The target is an Mss4-like protein from Lipomycetaceae: MAPKQQYAELATPPKEGERNVHKICCPYNNCSSIILSPGMGVLRKRIQIPRSFTDREKHEKEQATSEANNVEKELFWVLGDPFDFDNLGFSKSSSAGVKYLACADCDRGPLGYHDSNFVAEDGGKEFLLSANLVLYQ

The starting binder is a nanobody: ELQLVESGGGLVQAGGSLTVSCAASGFTSEAPMEHWSRQAPGKERELVATIYVNGYTKYADTVKGRFTISRDNAKNTLYLQMNSLKPEDTAMYYCARDVWDGTILDYWGQGTQVTVSG

This is the structural model for those sequences.
């Protein structure tokens, strides 16, 4: 069967605004979980995953100055409803209101994040699955 | 008990090559992400190269084409091969490893000095 690929290995990598044509799989060793079915996510650029107290302080500053053009952004598959994922779990919220996404089958993460303080233009929530961390099939 | 130990730093002439290593001990699971960062005197620490659990690699623009991050999972060791070194690459080089324990915990080594002369 087709091997699982990284985003950069795809013959036609999706562009911002496109939906995933591949199923998206857990990247952790010995896990066969499907995290997202084809067509369910939309690719967007968002601020990179916060990873530490030092990164948290920078993340909070970057959020406070989100109008500034100097913040680092990465590609994420965006969903508005966490129940639209196939096999998703969450970490506990940080003090800054961030939860990491994790695989519900193997309990390993991160796969992405959710910022409870973020409100989309339509008033909805966003759950962000990292395009670089996952595998495609 | 969890330790990251960098080694392989030293003095090298401009245009030369050097490999630094980071031995990890006490870690029981795959790291979601590992990276090398560097800090020159008087400057903020900057991310140099990252390797993700799925094998994807990412580099700072200042080192693309010259530096290569790699990992030997059997030895639990992270490498940074540095070619075509410039005096501007002079810095303390740190390895770091993320650990997933229901959240991301970030572990750092103590660093290894790389000095590029000429």
């Amino acid at each position: 069967m087709a091997p699982k690929q990284q985003y950069a290995e795809l013959a036609t990598p999706p562009k911002e605004g496109e939906r995933n044509v591949h199923k998206i799989c857990c990247p952790y060793n010995n896990c066969s979980s499907i995290i997202l079915s084809p067509g369910m996510g939309v690719l967007r650029k968002r601020i990179q995953i916060p990873r530490s107290f030092t990164d948290r302080e920078k993340h909070e500053k970057e959020q406070a100055t989100s109008e500034a053009n100097n913040v680092e952004k990465e590609l994420f598959w965006v969903l508005g409803d966490p129940f639209d994922f196939d096999n998703l779990g969450f970490s506990k919220s940080s003090s800054a209101g961030v939860k990491y996404l994790a695989c519900a089958d193997c309990d390993r993460g991160p796969l992405g994040y959710h910022d409870s303080n973020f409100v989309a233009e339509d008033g909805g929530k966003e759950f962000l699955l990292s395009a670089n961390l996952v595998l495609y099939q | 008990e969890l330790q990251l130990v960098e080694s392989g730093g030293g003095l090298v002439q401009a245009g030369g090559s050097l490999t630094v290593s980071c031995a990890a001990s006490g870690f029981t699971s795959e790291a979601p992400m590992e990276h090398w960062s560097r800090q020159a005197p008087g400057k903020e620490r900057e991310l140099v190269a990252t390797i993700y659990v799925n094998g994807y690699t990412k580099y700072a623009d200042t080192v693309k084409g010259r530096f290569t991050i790699s990992r030997d999972n059997a030895k639990n060791t992270l490498y940074l091969q540095m070619n075509s070194l410039k005096p501007e690459d002079t810095a303390m080089y740190y390895c770091a490893r993320d650990v997933w324990d229901g959240t991301i915990l970030d572990y750092w080594g103590q660093g290894t000095q790389v000095t590029v002369s000429g």

The site consists mostly of target loops. The nanobody's first binding loop, CDR1, lies by target Tyr28 and Asn29, CDR2 follows target Asn132 to Leu135, and CDR3 covers target Tyr100, Ala102 and Asp107 to Pro110. Numbering is sequential along each chain, with no antibody scheme applied.

Every structure and binding outcome here is computed, not measured. Each variant is built on the template, the best design so far, and its mutations carry forward only if it becomes the new template.

## Variant 1: V53M

Binder Val53, in CDR2, rests against target Pro27 and Tyr28. The V53M change seems to hurt predicted binding badly. No reliable bound structure emerges, though one possibility is that methionine is too long for the space valine fills.

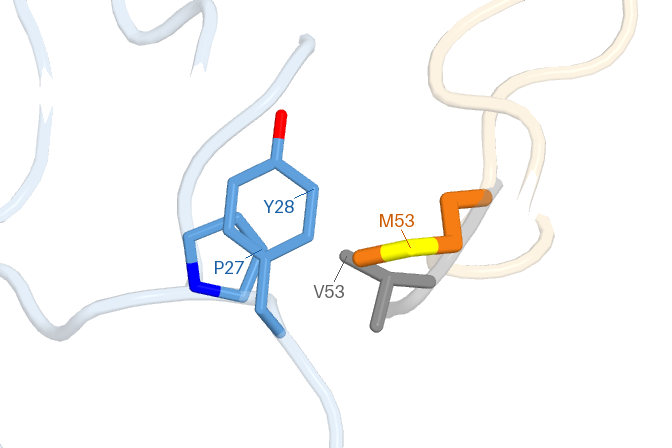
V53M beside target Pro27 and Tyr28, with the old side chain gray, the new one orange and target residues blue. The close-ups each come from a single predicted structure, whose polar contacts are dashed; the description keeps to bonds found in a majority of the models.

## Variant 2: Y52H+W100D

Binder Tyr52, in CDR2, touches target Leu133. Binder Trp100, in CDR3, lies against target Tyr100, Ala102 and Arg108 to Pro110, and hydrogen-bonds to the Asp107 backbone. What the pair does to predicted binding is weaken it severely, leaving the binder's placement uncertain. Swapping a broad ring for a small charged group looks costly, but either mutation could contribute.

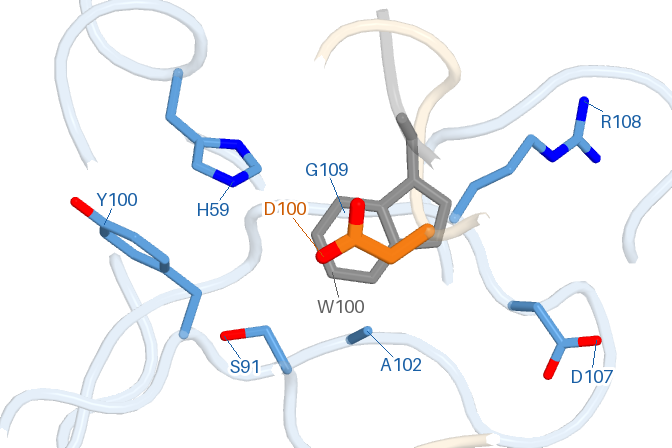
W100D near target Tyr100, Ala102 and Asp107 to Gly109.

## Variant 3: N54Y+T103Y

In CDR2, Asn54 hydrogen-bonds to the target backbone from Asn132 to Val134, while CDR3's Thr103 touches target Tyr100. What these mutations do, basically, is sharply reduce expected binding. The modelled complex is unreliable. A bulky tyrosine may not fit where Asn54 sits, although its effect is not isolated.

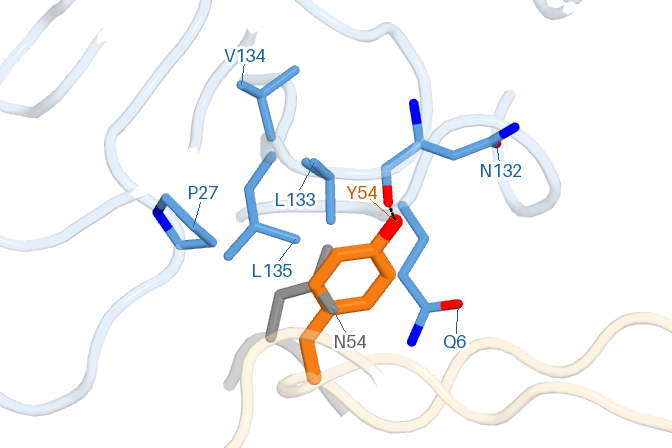
N54Y near target Gln6, Pro27 and Asn132 to Leu135.

## Variant 4: W100T

Binder Trp100, which spans the target patch around Gly109, now changes alone. Grafting W100T onto the template greatly loosens its predicted grip, and no convincing complex remains. Threonine probably cannot cover the same surface or reach the backbone of target Asp107.

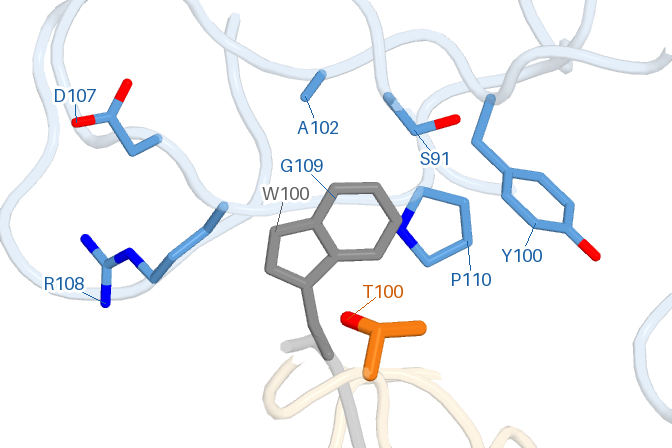
W100T, laid onto the template's pose, near target Tyr100 and Asp107 to Pro110.

## Variant 5: E30R+Y56I

CDR1's Glu30 hydrogen-bonds to the backbone of target Asn29, and CDR2's Tyr56 leans on target Asn132. With both mutations in place, the binder is predicted to fall far short of the template. Without a dependable structure, the charge reversal and the lost ring are both suspects.

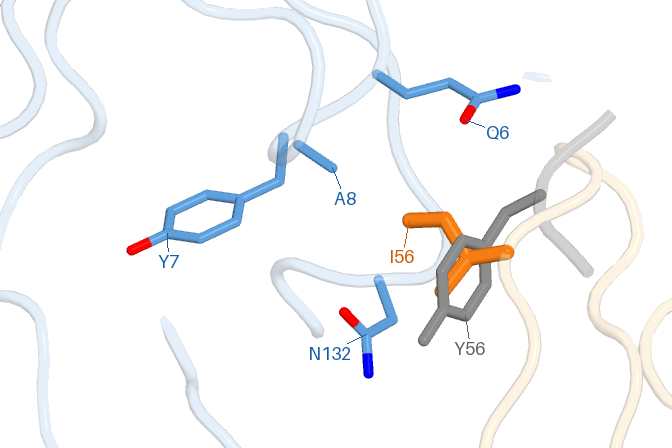
Y56I near target Gln6 to Ala8 and Asn132.

## Variant 6: M33D+W100D

CDR1's Met33 touches target Arg51, and binder Trp100 covers the target loop around Gly109. The computed outcome, relative to the template, is a large loss, with no settled binding position. Aspartate might in principle pair with Arg51, but any such benefit fails to rescue this combination.

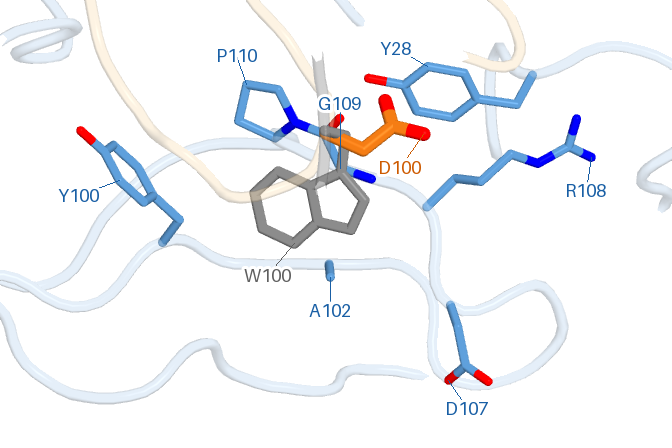
W100D, laid onto the template's pose, near target Tyr28, Tyr100 and Asp107 to Pro110.

## Variant 7: W100H

Binder Trp100 offers the target both a flat ring and a hydrogen bond to Asp107. The W100H change seems to hurt greatly in the prediction, and the new contacts cannot be trusted. Histidine is also aromatic and can donate a hydrogen bond, so tryptophan's size and reach probably matter.

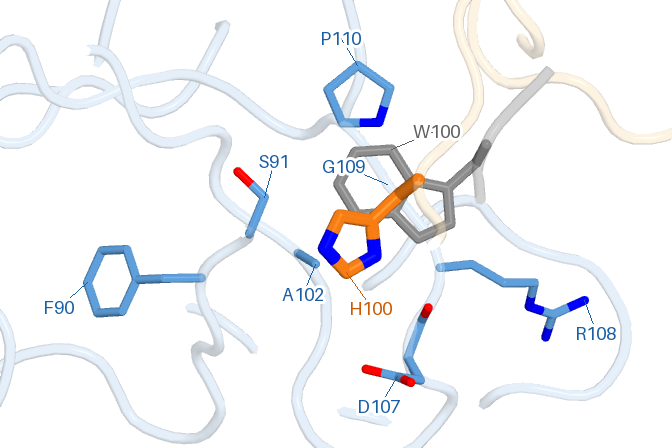
W100H near target Phe90, Ser91 and Asp107 to Pro110.

## Variant 8: P32M+W100Q

CDR1's Pro32 sits against target Tyr28 and Pro110, sharing the latter with binder Trp100. The predicted effect is to weaken binding drastically, with no clear docking arrangement. Losing tryptophan could be explanation enough, so P32M itself cannot be judged.

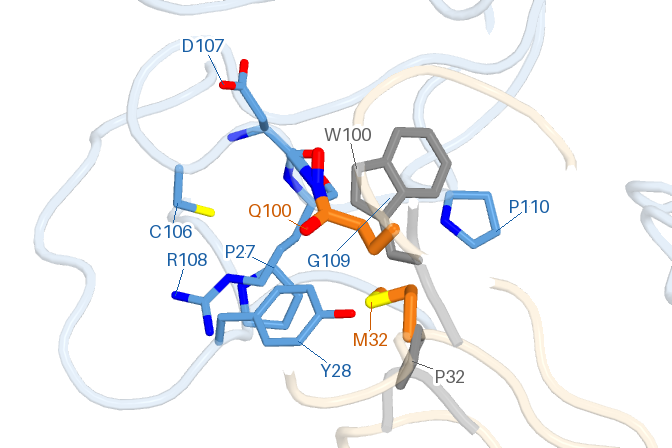
P32M+W100Q near target Pro27, Tyr28 and Cys106 to Pro110.

## Variant 9: Y52F+Y56F

Binder Tyr52 and Tyr56 contact target Leu133 and Asn132, respectively. What removing their hydroxyls does, basically, is boost predicted binding, and this variant becomes the template. Both phenylalanines keep the same partners, suggesting that the rings suffice for this packing. The contacts explain neither the gain nor which mutation supplies it.

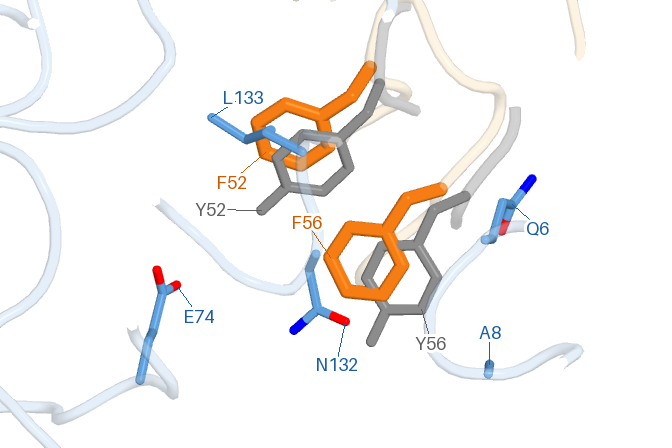
Y52F+Y56F near target Glu74, Asn132 and Leu133.

## Variant 10: E30H+T103V

In this template, binder Glu30 contacts target Tyr28 and Asn29 and forms a salt bridge with Arg108. Binder Thr103 only grazes target Tyr100. Grafting on the pair loosens the modelled grip severely and leaves the pose unresolved. Losing glutamate's charge is a plausible cause, though T103V cannot be excluded.

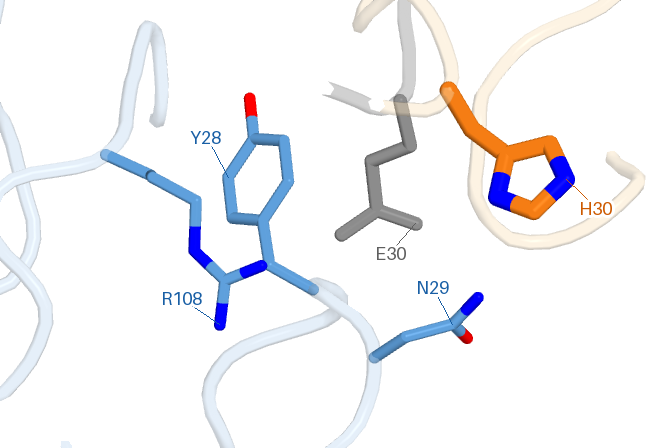
E30H, laid onto the template's pose, near target Tyr28, Asn29 and Arg108.

## Variant 11: I104L

CDR3's Ile104 nestles against target Tyr100 and Pro110. With I104L in place, the binder appears to match the template in predicted binding, so isoleucine stays. Leucine keeps both partners, while binder His35 replaces Met33 against target Arg51. Either hydrophobic shape seems acceptable.

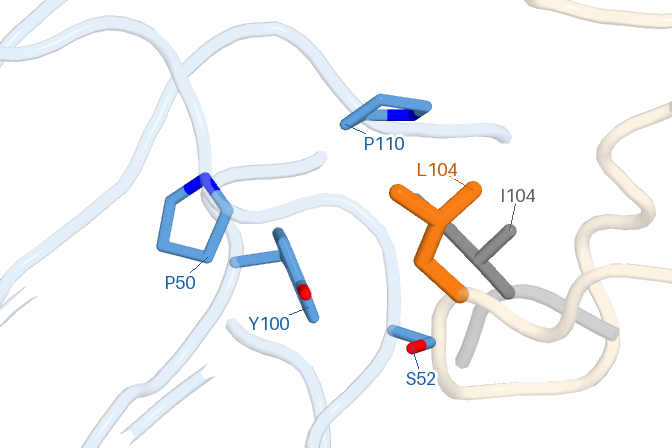
I104L near target Pro50, Ser52, Tyr100 and Pro110.

## Variant 12: L105Y

CDR3's Leu105 makes no lasting contact with the target. The predicted outcome for L105Y is a gain, and it joins the template. Tyrosine has no consistent target partner either, and binder Lys58 loses its salt bridge to target Glu72. The contacts do not explain the improvement, which might reflect an effect on loop shape.

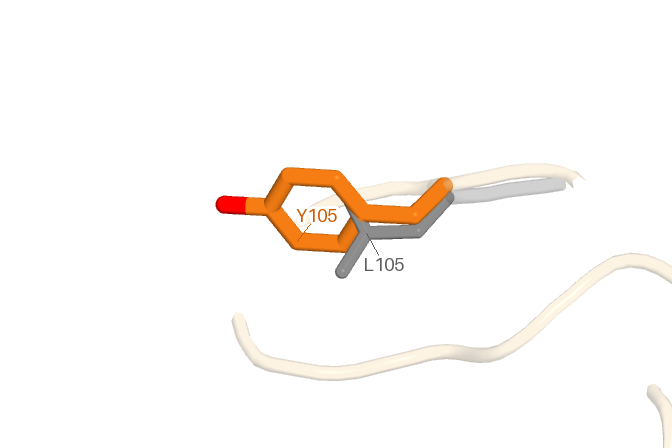
L105Y, with no target residue close enough to draw.

## Variant 13: F52W

Binder Phe52 rests on target Leu133. The F52W change seems to do essentially nothing to computed binding and is not kept. Tryptophan holds the same contact, and binder Lys58 regains target Glu72. There appears to be room for a larger ring, but no reward.

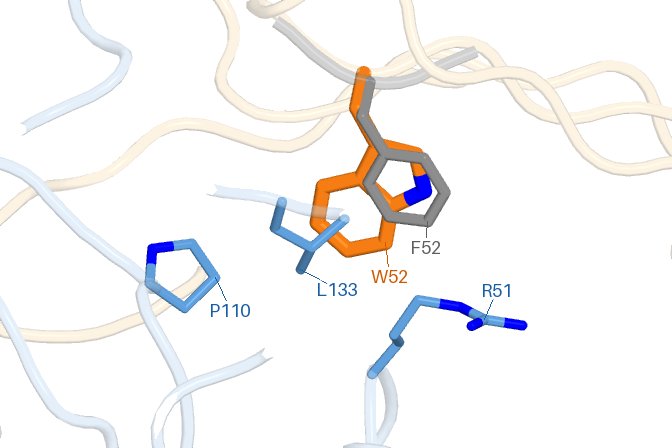
F52W near target Arg51, Pro110 and Leu133.

## Variant 14: F52L+V53W

Binder Phe52 meets target Leu133, while its neighbour Val53 meets target Pro27 and Tyr28. What this pair does to expected binding is weaken it greatly, and no credible pose results. Crowding at position 53 would fit the V53M result, but losing the ring at 52 may also matter.

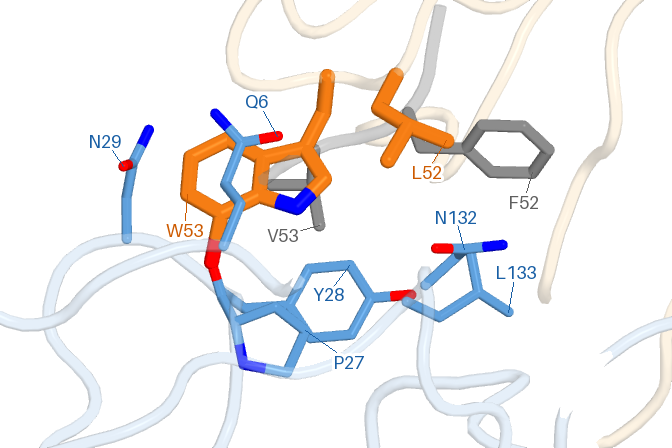
F52L+V53W near target Pro27 to Asn29, Asn132 and Leu133.

## Variant 15: V53A+K58F

Binder Val53 touches target Pro27 and Tyr28. CDR2's Lys58 hydrogen-bonds to target Gln48 and forms a salt bridge with Glu74. Together, the mutations reduce predicted binding steeply.

Ala53 has no stable target contact, and Phe58 lies against target Glu74 without a complementary charge. The binder shifts, and its Glu30 loses target Asn29 and Arg108. Lost packing and lost charge pairing may both contribute.

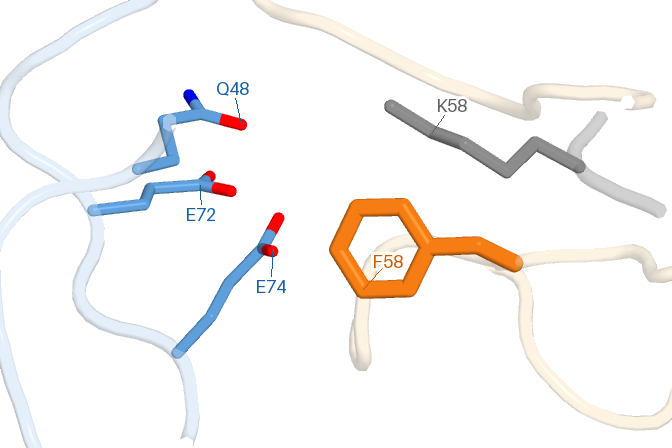
K58F near target Gln48, Glu72 and Glu74.

## Variant 16: N54L+F56T

Binder Asn54 hydrogen-bonds to the backbone of target Asn132 to Val134, and binder Phe56 touches Asn132. Grafting on these mutations greatly loosens the predicted grip.

Leu54 fits against target Leu133 to Leu135, and both its backbone and Thr56 hydrogen-bond to target Gln6. However, the bonds to the Asn132 to Val134 backbone vanish, and binder Asp106 approaches the like-charged target Asp55. Greasy contact may be a poor substitute for those bonds, though neither mutation is tested alone.

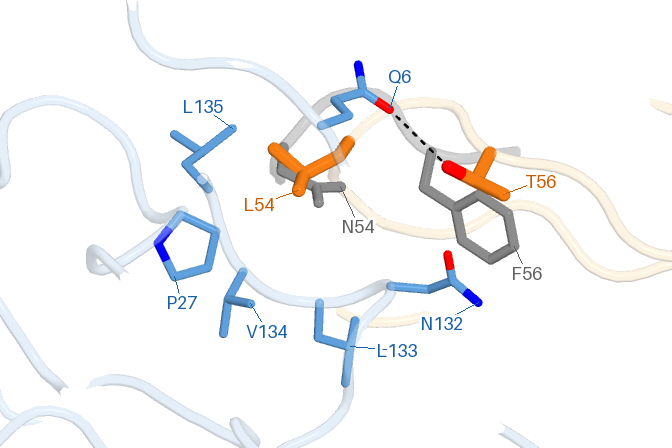
N54L+F56T near target Gln6, Pro27 and Asn132 to Leu135.

## Variant 17: H35G+V53Y

CDR1's His35 hydrogen-bonds to target Arg51, and binder Val53 sits on target Pro27 and Tyr28. With both mutations in place, the binder is predicted to underperform the template.

Tyr53 touches target Tyr28 and bonds to the Asn29 backbone, while binder Glu30 loses Asn29 and Arg108. The binder shifts against target Phe53, which its Gly35 only brushes. Tyrosine may displace Glu30, but the missing histidine could also drive the shift.

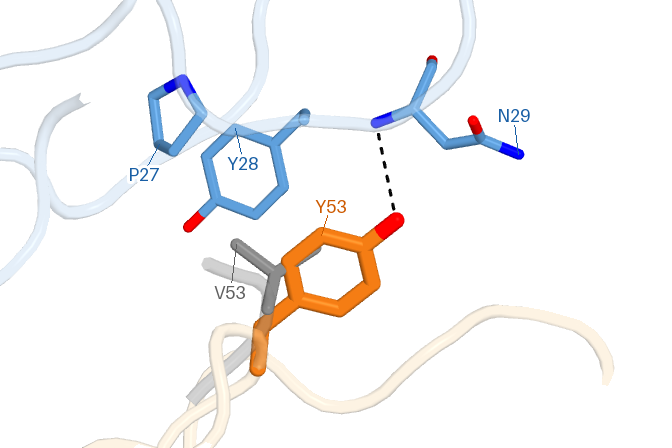
V53Y near target Pro27, Tyr28 and Asn29.

## Variant 18: F52Y+N54T

Binder Phe52 contacts target Leu133, and binder Asn54 bonds to target Gln6 and the backbone around Leu133. Against the template, the computed outcome is a gain, and both mutations are kept.

The restored Tyr52 hydrogen-bonds to target Glu74 and touches Asn132 and Leu133. Thr54 retains the bond to the target Asn132 backbone, gives up the others, and lies along Leu133 to Leu135. Binder Phe56 now also reaches target Gln6 to Ala8. CDR2 may be better seated overall, though neither mutation can take sole credit.

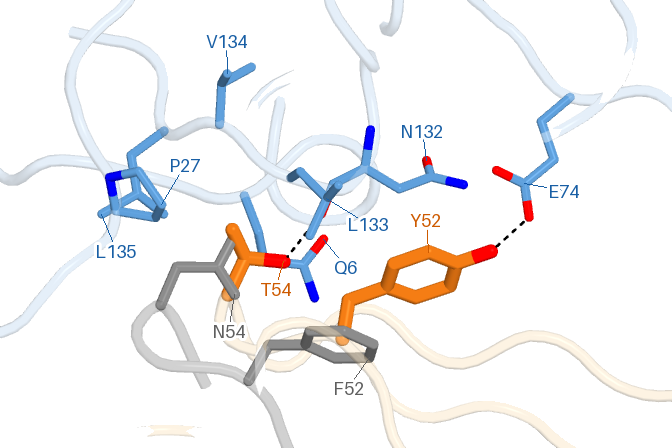
F52Y+N54T near target Glu74 and Asn132 to Leu135.

## What this target wants

The best design is variant 18, which differs from the start by N54T+Y56F+L105Y: ELQLVESGGGLVQAGGSLTVSCAASGFTSEAPMEHWSRQAPGKERELVATIYVTGFTKYADTVKGRFTISRDNAKNTLYLQMNSLKPEDTAMYYCARDVWDGTIYDYWGQGTQVTVSG

Its interface is modelled with confidence, and its predicted binding is far better than the starting design's.

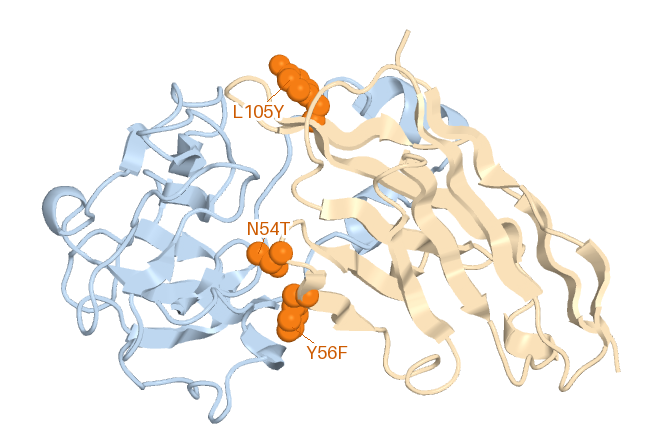
The final complex, with the target pale blue, the binder pale orange and side chains that differ from the start as orange spheres.

The predictions most clearly favor tryptophan at binder position 100, covering target Asp107 to Pro110, and compact valine at 53, against target Pro27 and Tyr28. Single mutations support both choices.

Elsewhere in CDR2, the evidence comes mostly from paired mutations. It favors an aromatic ring at 52 against target Leu133, a small polar residue at 54 that bonds to the target backbone, and phenylalanine at 56 beside target Asn132. In CDR3, isoleucine or leucine suits 104, and tyrosine is favored at 105 for reasons the contacts leave open. The final model also pairs charges: binder Glu30 with target Arg108, binder Lys58 with target Glu72 and Glu74, and binder Asp98, never varied, with target Arg51.

The predictions argue against shrinking binder Trp100 or resizing Val53. More tentatively, they discourage bulky or purely hydrophobic residues at 54 and removing the charges at 30 and 58.